# Mutating a nanobody against a RelE/ParE family toxin

Our target is a type II toxin-antitoxin system RelE/ParE family toxin from Gammaproteobacteria: MSSKYKIRKKALMDLEKIWLYTFNHWGVEQADDYVRLITDKFEWLAENPKAGQPRHEIKSGYLSALAGSHLIFYKLTRHQPDIVSVIHQKADISSRVGSPKEKFLP

We start from this nanobody, numbered sequentially along its chain: QWQLVESGGGLVQAGGSLRLSCTASGFTFSDVIMGWYRQTAGNEREWVALIFTSGETKYADSVKGRFTISRDNAKNTVYLQMNSLKPEDTAVYYCTALSLSSRPRGFQYYWGQGTPVTVSS

Co-folded model of the target and the binder:
């Protein structure tokens, strides 16, 4: 089956960290469900590739979309999402508004 | 086609040790989380140990300090060293792989057929 989107290694590692954090706090079922929620959004972005918020301040051509408490950062190649990273929204908010960046949730 | 093949189970006296092995094929092994679950008769399968692609490990409270999970990516193999075994550790032990590659909707679970471990009093 051909993939409707690509996932970079960084984004896979982000998902593992998110899974582990969720597992440690709420258990395996919640961890599976939450990562599924994020990857459902990947599918949705494949069907709605231009729906994300432009993120030119990070890099030209980057977009973001919200899933749960995380932002999905991606770019497009011929309308196919290339998933670059998955970052907790507080990390993004702190970066944009100049808050201290001591520790953020994965 | 993927495959997970466990070995190393058997009968052992309480206080003894066993080492389980699981060889994986059909995966990009360095990209999958590996782990061990176990199941006793009449109960749900429960996680025992996980090892992430980073090498980070997690253990169920009931086995911490007694069990050690490790992986050898060159051999596509995950191990579970089980020391100080108790009768409560008696179960069928399943190798599992959690993979996100090429198919969406979360981590996909892949299971071996299981290897029985019996710890006698």
């Amino acid at each position: 089956m051909s993939s409707k989107y690509k996932i970079r290694k960084k984004a896979l590692m982000d998902l593992e960290k998110i899974w582990l954090y969720t597992f440690n706090h709420w258990g395996v079922e919640q961890a599976d469900d939450y990562v599924r929620l994020i990857t459902d959004k990947f599918e949705w972005l494949a069907e709605n590739p231009k729906a994300g918020q432009p993120r030119h301040e990070i890099k030209s051509g980057y977009l973001s979309a919200l899933a749960g408490s995380h932002l999905i950062f991606y770019k497009l190649t011929r309308h196919q999402p290339d998933i670059v990273s998955v970052i907790h929204q507080k990390a993004d908010i702190s970066s944009r508004v100049g808050s201290p960046k001591e520790k953020f949730l994965p | 086609q993927w495959q997970l093949v466990e070995s190393g189970g058997g009968l052992v006296q309480a206080g003894g040790s066993l080492r389980l092995s699981c060889t994986a094929s059909g995966f990009t092994f360095s990209d999958v989380i590996m782990g061990w679950y176990r199941q006793t008769a009449g109960n749900e399968r429960e996680w025992v140990a996980l090892i992430f692609t980073s090498g980070e490990t997690k253990y169920a409270d009931s086995v911490k300090g007694r069990f050690t999970i490790s992986r050898d990516n060159a051999k596509n193999t995950v191990y579970l060293q089980m020391n100080s075994l108790k009768p409560e550790d008696t179960a069928v032990y399943y190798c599992t792989a959690l993979s996100l590659s090429s198919r969406p909707r979360g981590f996909q679970y892949y299971w071996g057929q299981g290897t029985p471990v019996t710890v006698s009093s």

All the structures and binding effects here come from a prediction model, not from laboratory measurements.

## Phenylalanine 52 to lysine, lysine 58 to valine

We begin in the binder's CDR2 loop, changing phenylalanine 52 to lysine and lysine 58 to valine. Predicted affinity decreases sharply. In the baseline, our best design so far, Phe52 rests against the target's Trp19 and Leu20, while Lys58 meets that same leucine and hydrogen-bonds to target Asn24. The variant has no reliable pose. A charge beside hydrophobic residues and a lost hydrogen bond could each contribute.

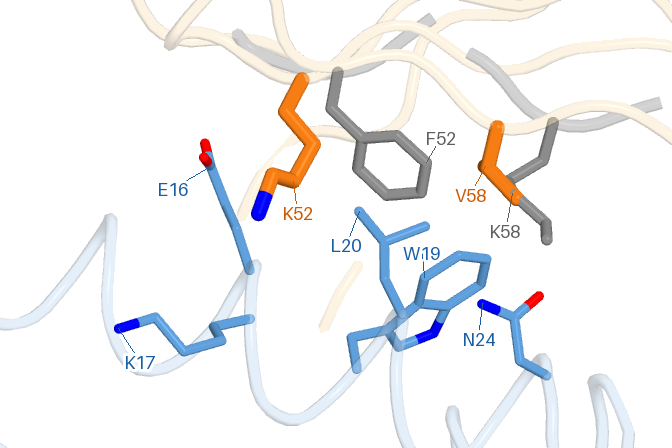
Phenylalanine 52 to lysine and lysine 58 to valine, with old side chains gray, new ones orange, and target residues, including Trp19, Leu20 and Asn24, blue. Throughout, dashed lines are the polar contacts of just the one model drawn; the discussion ignores those that don't recur across predictions.

## Phenylalanine 52 to tyrosine

Now take phenylalanine 52 to tyrosine alone. This variant is much less likely to bind, by the model. Both rings lie against target Trp19 and Leu20, so the contacts don't explain it. Perhaps the added hydroxyl is poorly accommodated there.

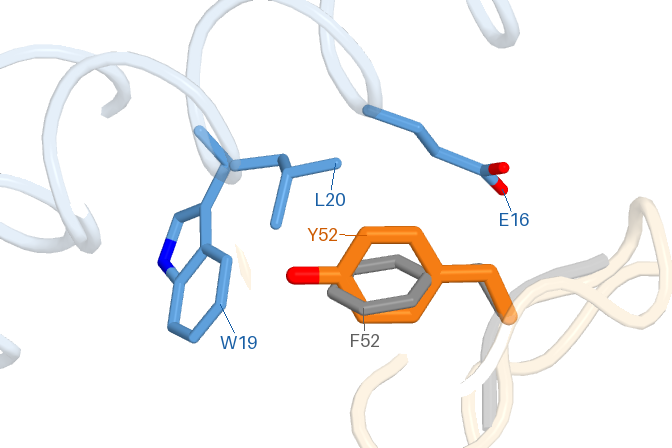
Phenylalanine 52 to tyrosine, beside target Glu16, Trp19 and Leu20.

## Threonine 53 to alanine, glycine 106 to alanine

Next come threonine 53 to alanine in CDR2 and glycine 106 to alanine in CDR3. Predicted affinity is essentially unchanged, and the baseline stays. Ala53 loses the side-chain hydrogen bond to target Glu16 but keeps the backbone one. Ala106 trades a backbone hydrogen bond to target Thr39 for packing against it. Either those bonds are dispensable, or the small packing changes across the interface compensate.

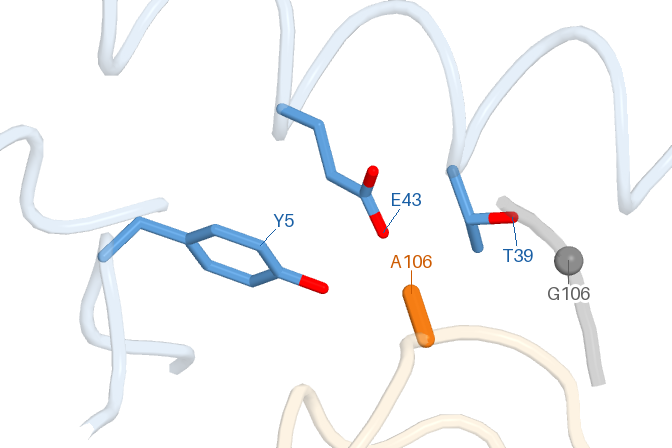
Glycine 106 to alanine near target Tyr5, Thr39 and Glu43, with the old binder overlaid on the new pose.

## Phenylalanine 52 to tyrosine, tyrosine 109 to histidine

Pairing phenylalanine 52 to tyrosine with tyrosine 109 to histidine in CDR3 is predicted to weaken binding greatly. The baseline's Tyr109 hydrogen-bonds to target Asp32, but the model cannot place this variant with confidence. Since Tyr52 causes a large loss by itself, we learn little about the histidine.

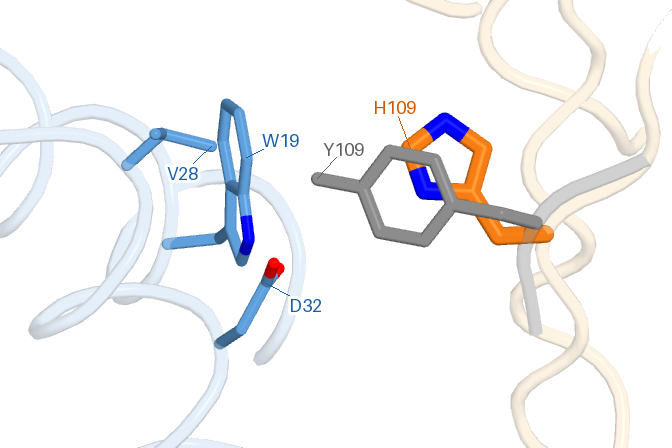
Tyrosine 109 to histidine near target Trp19, Val28 and Asp32, with the variant overlaid on the earlier pose.

## Serine 54 to glutamate, leucine 100 to serine

With serine 54 to glutamate in CDR2 and leucine 100 to serine in CDR3, predicted affinity decreases steeply. Binder Leu100 sits against a hydrophobic patch, the target's Ile7, Leu12 and Leu15, which the small, polar serine hardly reaches. Position 54 only grazes the target, at Glu16 before and Met13 after. Lost packing is a plausible cause, though we cannot separate the two mutations.

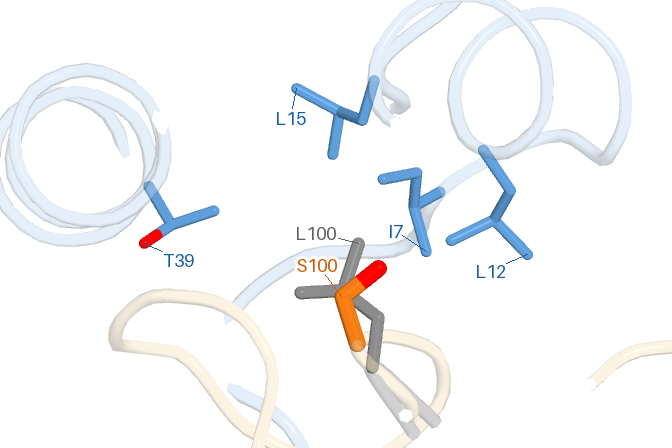
Leucine 100 to serine, beside target Ile7, Leu12 and Leu15.

## Leucine 100 to glutamine

What about leucine 100 to glutamine on its own? The variant is less likely to bind, by the model. Glutamine still reaches target Leu12 but gives up Ile7 and Leu15. This time the mutation is isolated, and it suggests that the patch prefers a nonpolar partner to an amide.

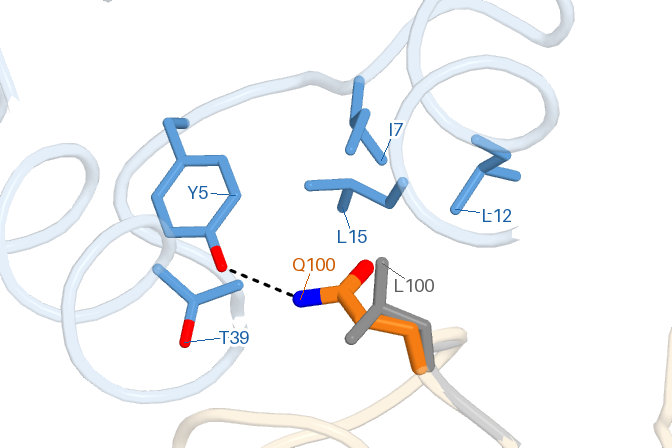
Leucine 100 to glutamine, with target Ile7, Leu12 and Leu15.

## Isoleucine 33 to lysine

Over in CDR1, isoleucine 33 to lysine is predicted to weaken binding severely. Ile33 leans on target Glu16, so you might expect lysine to form a salt bridge. Yet no dependable pose emerges. Perhaps the site needs a compact, branched side chain more than an opposite charge.

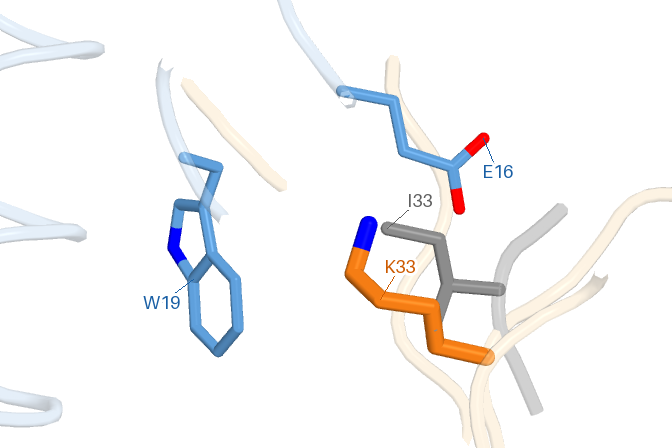
Isoleucine 33 to lysine, near target Glu16 and Trp19.

## Leucine 98 to tryptophan, phenylalanine 107 to valine

Back in CDR3, we have leucine 98 to tryptophan and phenylalanine 107 to valine. By the model, binding becomes far less likely. In the baseline, both residues touch target Trp19, and Phe107 also reaches the target's Leu12, Leu15, Glu16 and Val35. The variant's placement is uncertain, but tryptophan may crowd one site while valine underfills the other.

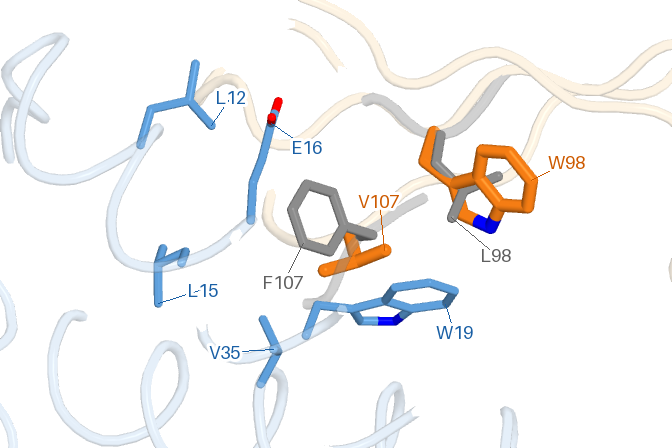
Leucine 98 to tryptophan and phenylalanine 107 to valine, overlaid on the earlier pose near target Leu15, Trp19 and Val35.

## Threonine 53 to isoleucine, glutamate 56 to glutamine

In CDR2, take threonine 53 to isoleucine and glutamate 56 to glutamine. Predicted affinity increases, and both mutations enter the baseline. Ile53 keeps the backbone hydrogen bond to target Glu16 and adds packing with target Leu12. Binder Ser54 gains a backbone bond to that glutamate, while binder Ile33 loses contact with it. Position 56 merely brushes target Leu20 either way. The gain could reflect the new contacts, the removed negative charge, or both.

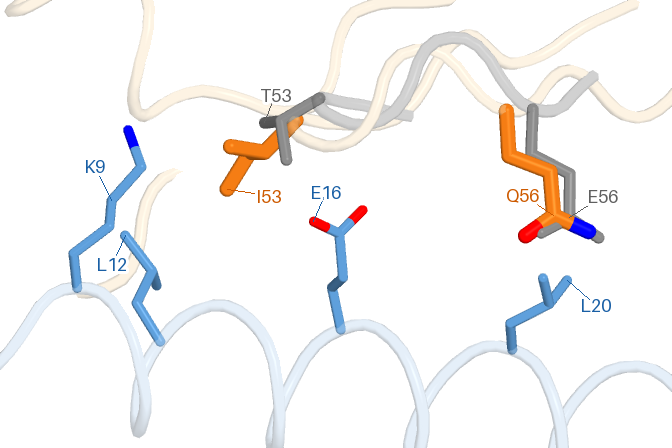
Threonine 53 to isoleucine and glutamate 56 to glutamine, with target Leu12, Glu16 and Leu20.

## Phenylalanine 52 to isoleucine, leucine 100 to asparagine

Combining phenylalanine 52 to isoleucine with leucine 100 to asparagine brings a large decrease in predicted affinity. Phe52 now touches target Glu16, Trp19 and Leu20, and isoleucine keeps only the last. Asn100 scarcely meets the hydrophobic patch. The pose shifts, and binder Asp31 loses its salt bridge to target Lys9. Reduced packing at either mutated site could be responsible.

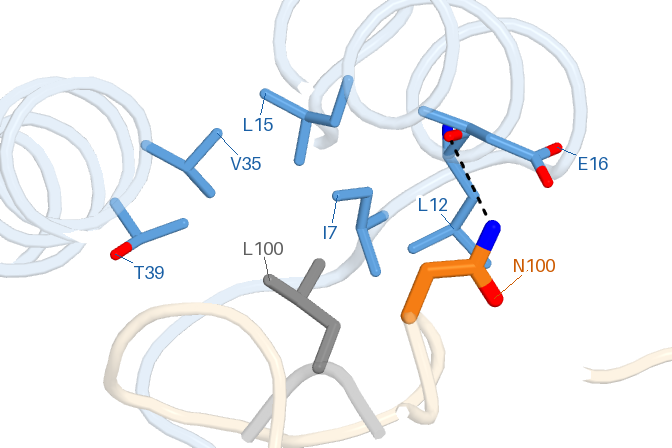
Leucine 100 to asparagine, near target Ile7, Leu12, Leu15 and Glu16.

## Isoleucine 53 to threonine, leucine 100 to phenylalanine

Now we return isoleucine 53 to threonine and change leucine 100 to phenylalanine. This is predicted to strengthen binding and becomes the baseline, with Gln56 retained. Thr53 recovers its side-chain hydrogen bond to target Glu16. The pose shifts, and Phe100 lies against the target's Leu15, Glu16, Trp19 and Val35, leaving Ile7 and Leu12 behind. Binder Trp47 and Leu50 gain contacts with target Val28 and Phe23, respectively.

Notice that Phe100 covers much of the surface Phe107 originally held. The larger ring plausibly drives this rearrangement, although no variant isolates it.

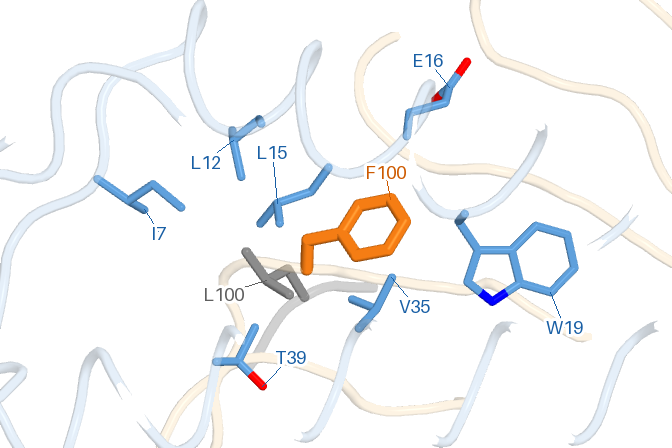
Leucine 100 to phenylalanine, among target Leu15, Glu16, Trp19 and Val35.

## Phenylalanine 107 to histidine

With phenylalanine 107 to histidine, the nanobody is more likely to bind, by the model, and we carry the mutation forward. In the shifted pose, Phe107 touches the target's Trp19, Asp32, Val35, Arg36 and Thr39, a more polar neighborhood than before. Histidine keeps the packing with Asp32, Val35 and Arg36 and hydrogen-bonds to both charged residues. A smaller, polar ring seems to suit this mixed surface.

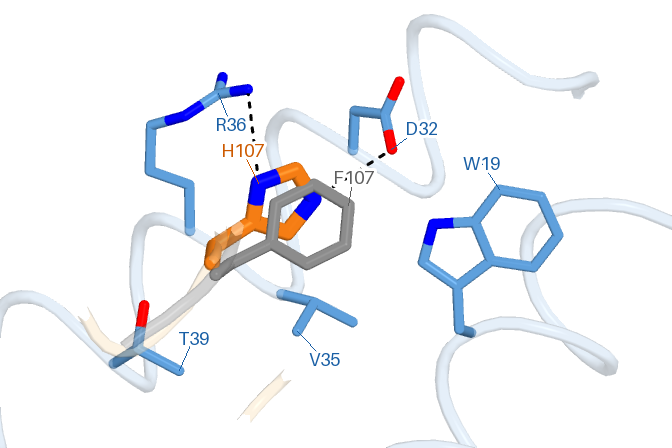
Phenylalanine 107 to histidine, beside target Asp32, Val35 and Arg36.

## Arginine 105 to glycine, histidine 107 to leucine

Still in CDR3, arginine 105 to glycine and histidine 107 to leucine leave predicted affinity about level, so the baseline stands. Position 105 only skims the target in either form. Leu107 packs against target Asp32 and Val35 without histidine's hydrogen bonds. Those bonds may therefore be optional, unless removing the arginine offsets their loss.

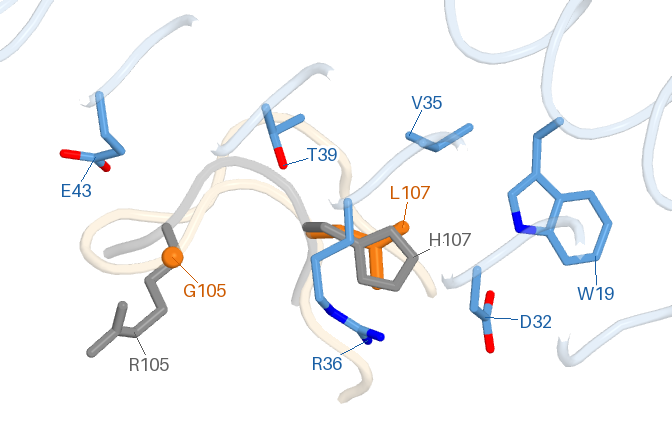
Arginine 105 to glycine and histidine 107 to leucine, with target Asp32, Val35, Arg36 and Glu43.

## Leucine 50 to methionine, glycine 106 to asparagine

Next, leucine 50 to methionine in CDR2 accompanies glycine 106 to asparagine. Predicted affinity decreases substantially. Met50 keeps target Trp19 but loses Phe23. Where glycine made little contact, Asn106 hydrogen-bonds to target Thr39 and Glu43, while binder His107 swaps its bonds for ones involving backbone. The new bonds apparently cannot make up for lost packing or a disturbed loop.

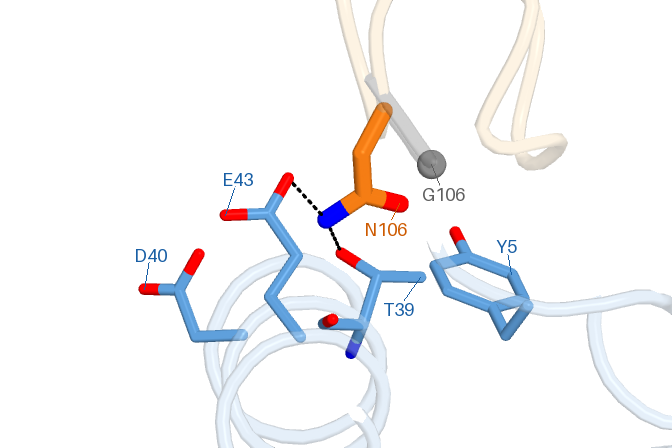
Glycine 106 to asparagine, near target Thr39, Asp40 and Glu43.

## Glycine 106 to tyrosine

By itself, glycine 106 to tyrosine is predicted to weaken binding. Tyrosine adds packing with target Lys4 and Tyr5 and a hydrogen bond to the Lys4 backbone, so the contacts alone don't account for the loss. Since alanine was tolerated in an earlier pair, this loop position may favor a small residue.

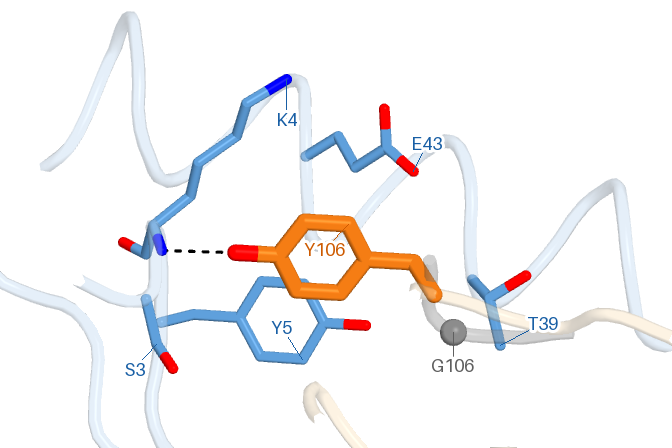
Glycine 106 to tyrosine, beside target Lys4 and Tyr5.

## Leucine 98 to isoleucine, arginine 105 to tryptophan

Consider leucine 98 to isoleucine with arginine 105 to tryptophan. The model makes this variant much less likely to bind. Ile98 retains little of leucine's contact with target Trp19, Trp105 finds no consistent partner, and binder His107 loses its hydrogen bond to target Arg36. Different branching at position 98 may loosen the fit, but the tryptophan could also contribute.

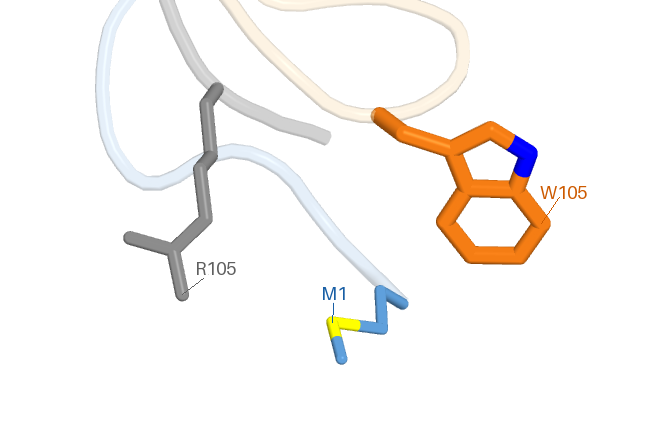
Arginine 105 to tryptophan, with target Met1 drawn and the old binder overlaid on the new pose.

## Glutamate 56 to glutamine, leucine 100 to phenylalanine, phenylalanine 107 to histidine

These three mutations give our best design overall: QWQLVESGGGLVQAGGSLRLSCTASGFTFSDVIMGWYRQTAGNEREWVALIFTSGQTKYADSVKGRFTISRDNAKNTVYLQMNSLKPEDTAVYYCTALSFSSRPRGHQYYWGQGTPVTVSS

Its interface is confidently modelled, and its predicted affinity is far above that of the starting nanobody.

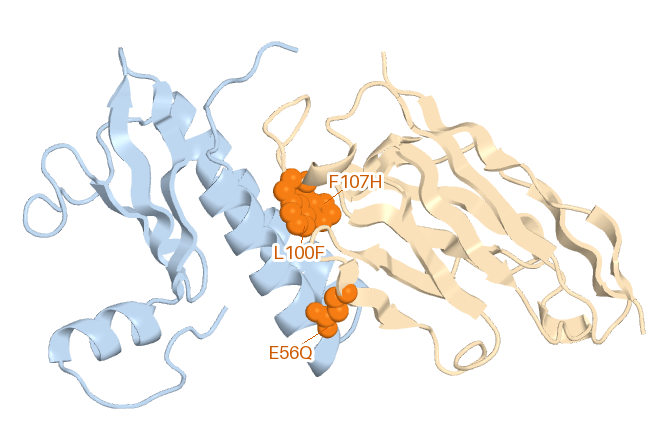
The whole final complex, with the target pale blue, the binder pale orange, and the mutated side chains Gln56, Phe100 and His107 as orange spheres.

So what does this target want? The predictions favor closely fitted hydrophobic side chains around its helical Trp19: the binder's Leu50, Phe52, Leu98 and Phe100, with framework Trp47 covering target Phe23 and Val28.

Around that core, they favor polar partners. Binder Asp31 pairs with target Lys9, the backbone at 53 with target Glu16, and Lys58 with target Asn24. Binder His107 and Tyr109 meet target Asp32, although leucine at 107 is tolerated alongside Gly105.

They disfavor tyrosine at binder position 52, lysine at 33, polar residues at 100 and bulk at 106. Paired mutations also suggest caution in reshaping Leu50 or Leu98. Above all, the predictions favor preserving the hydrophobic fit over collecting extra hydrogen bonds at its edge.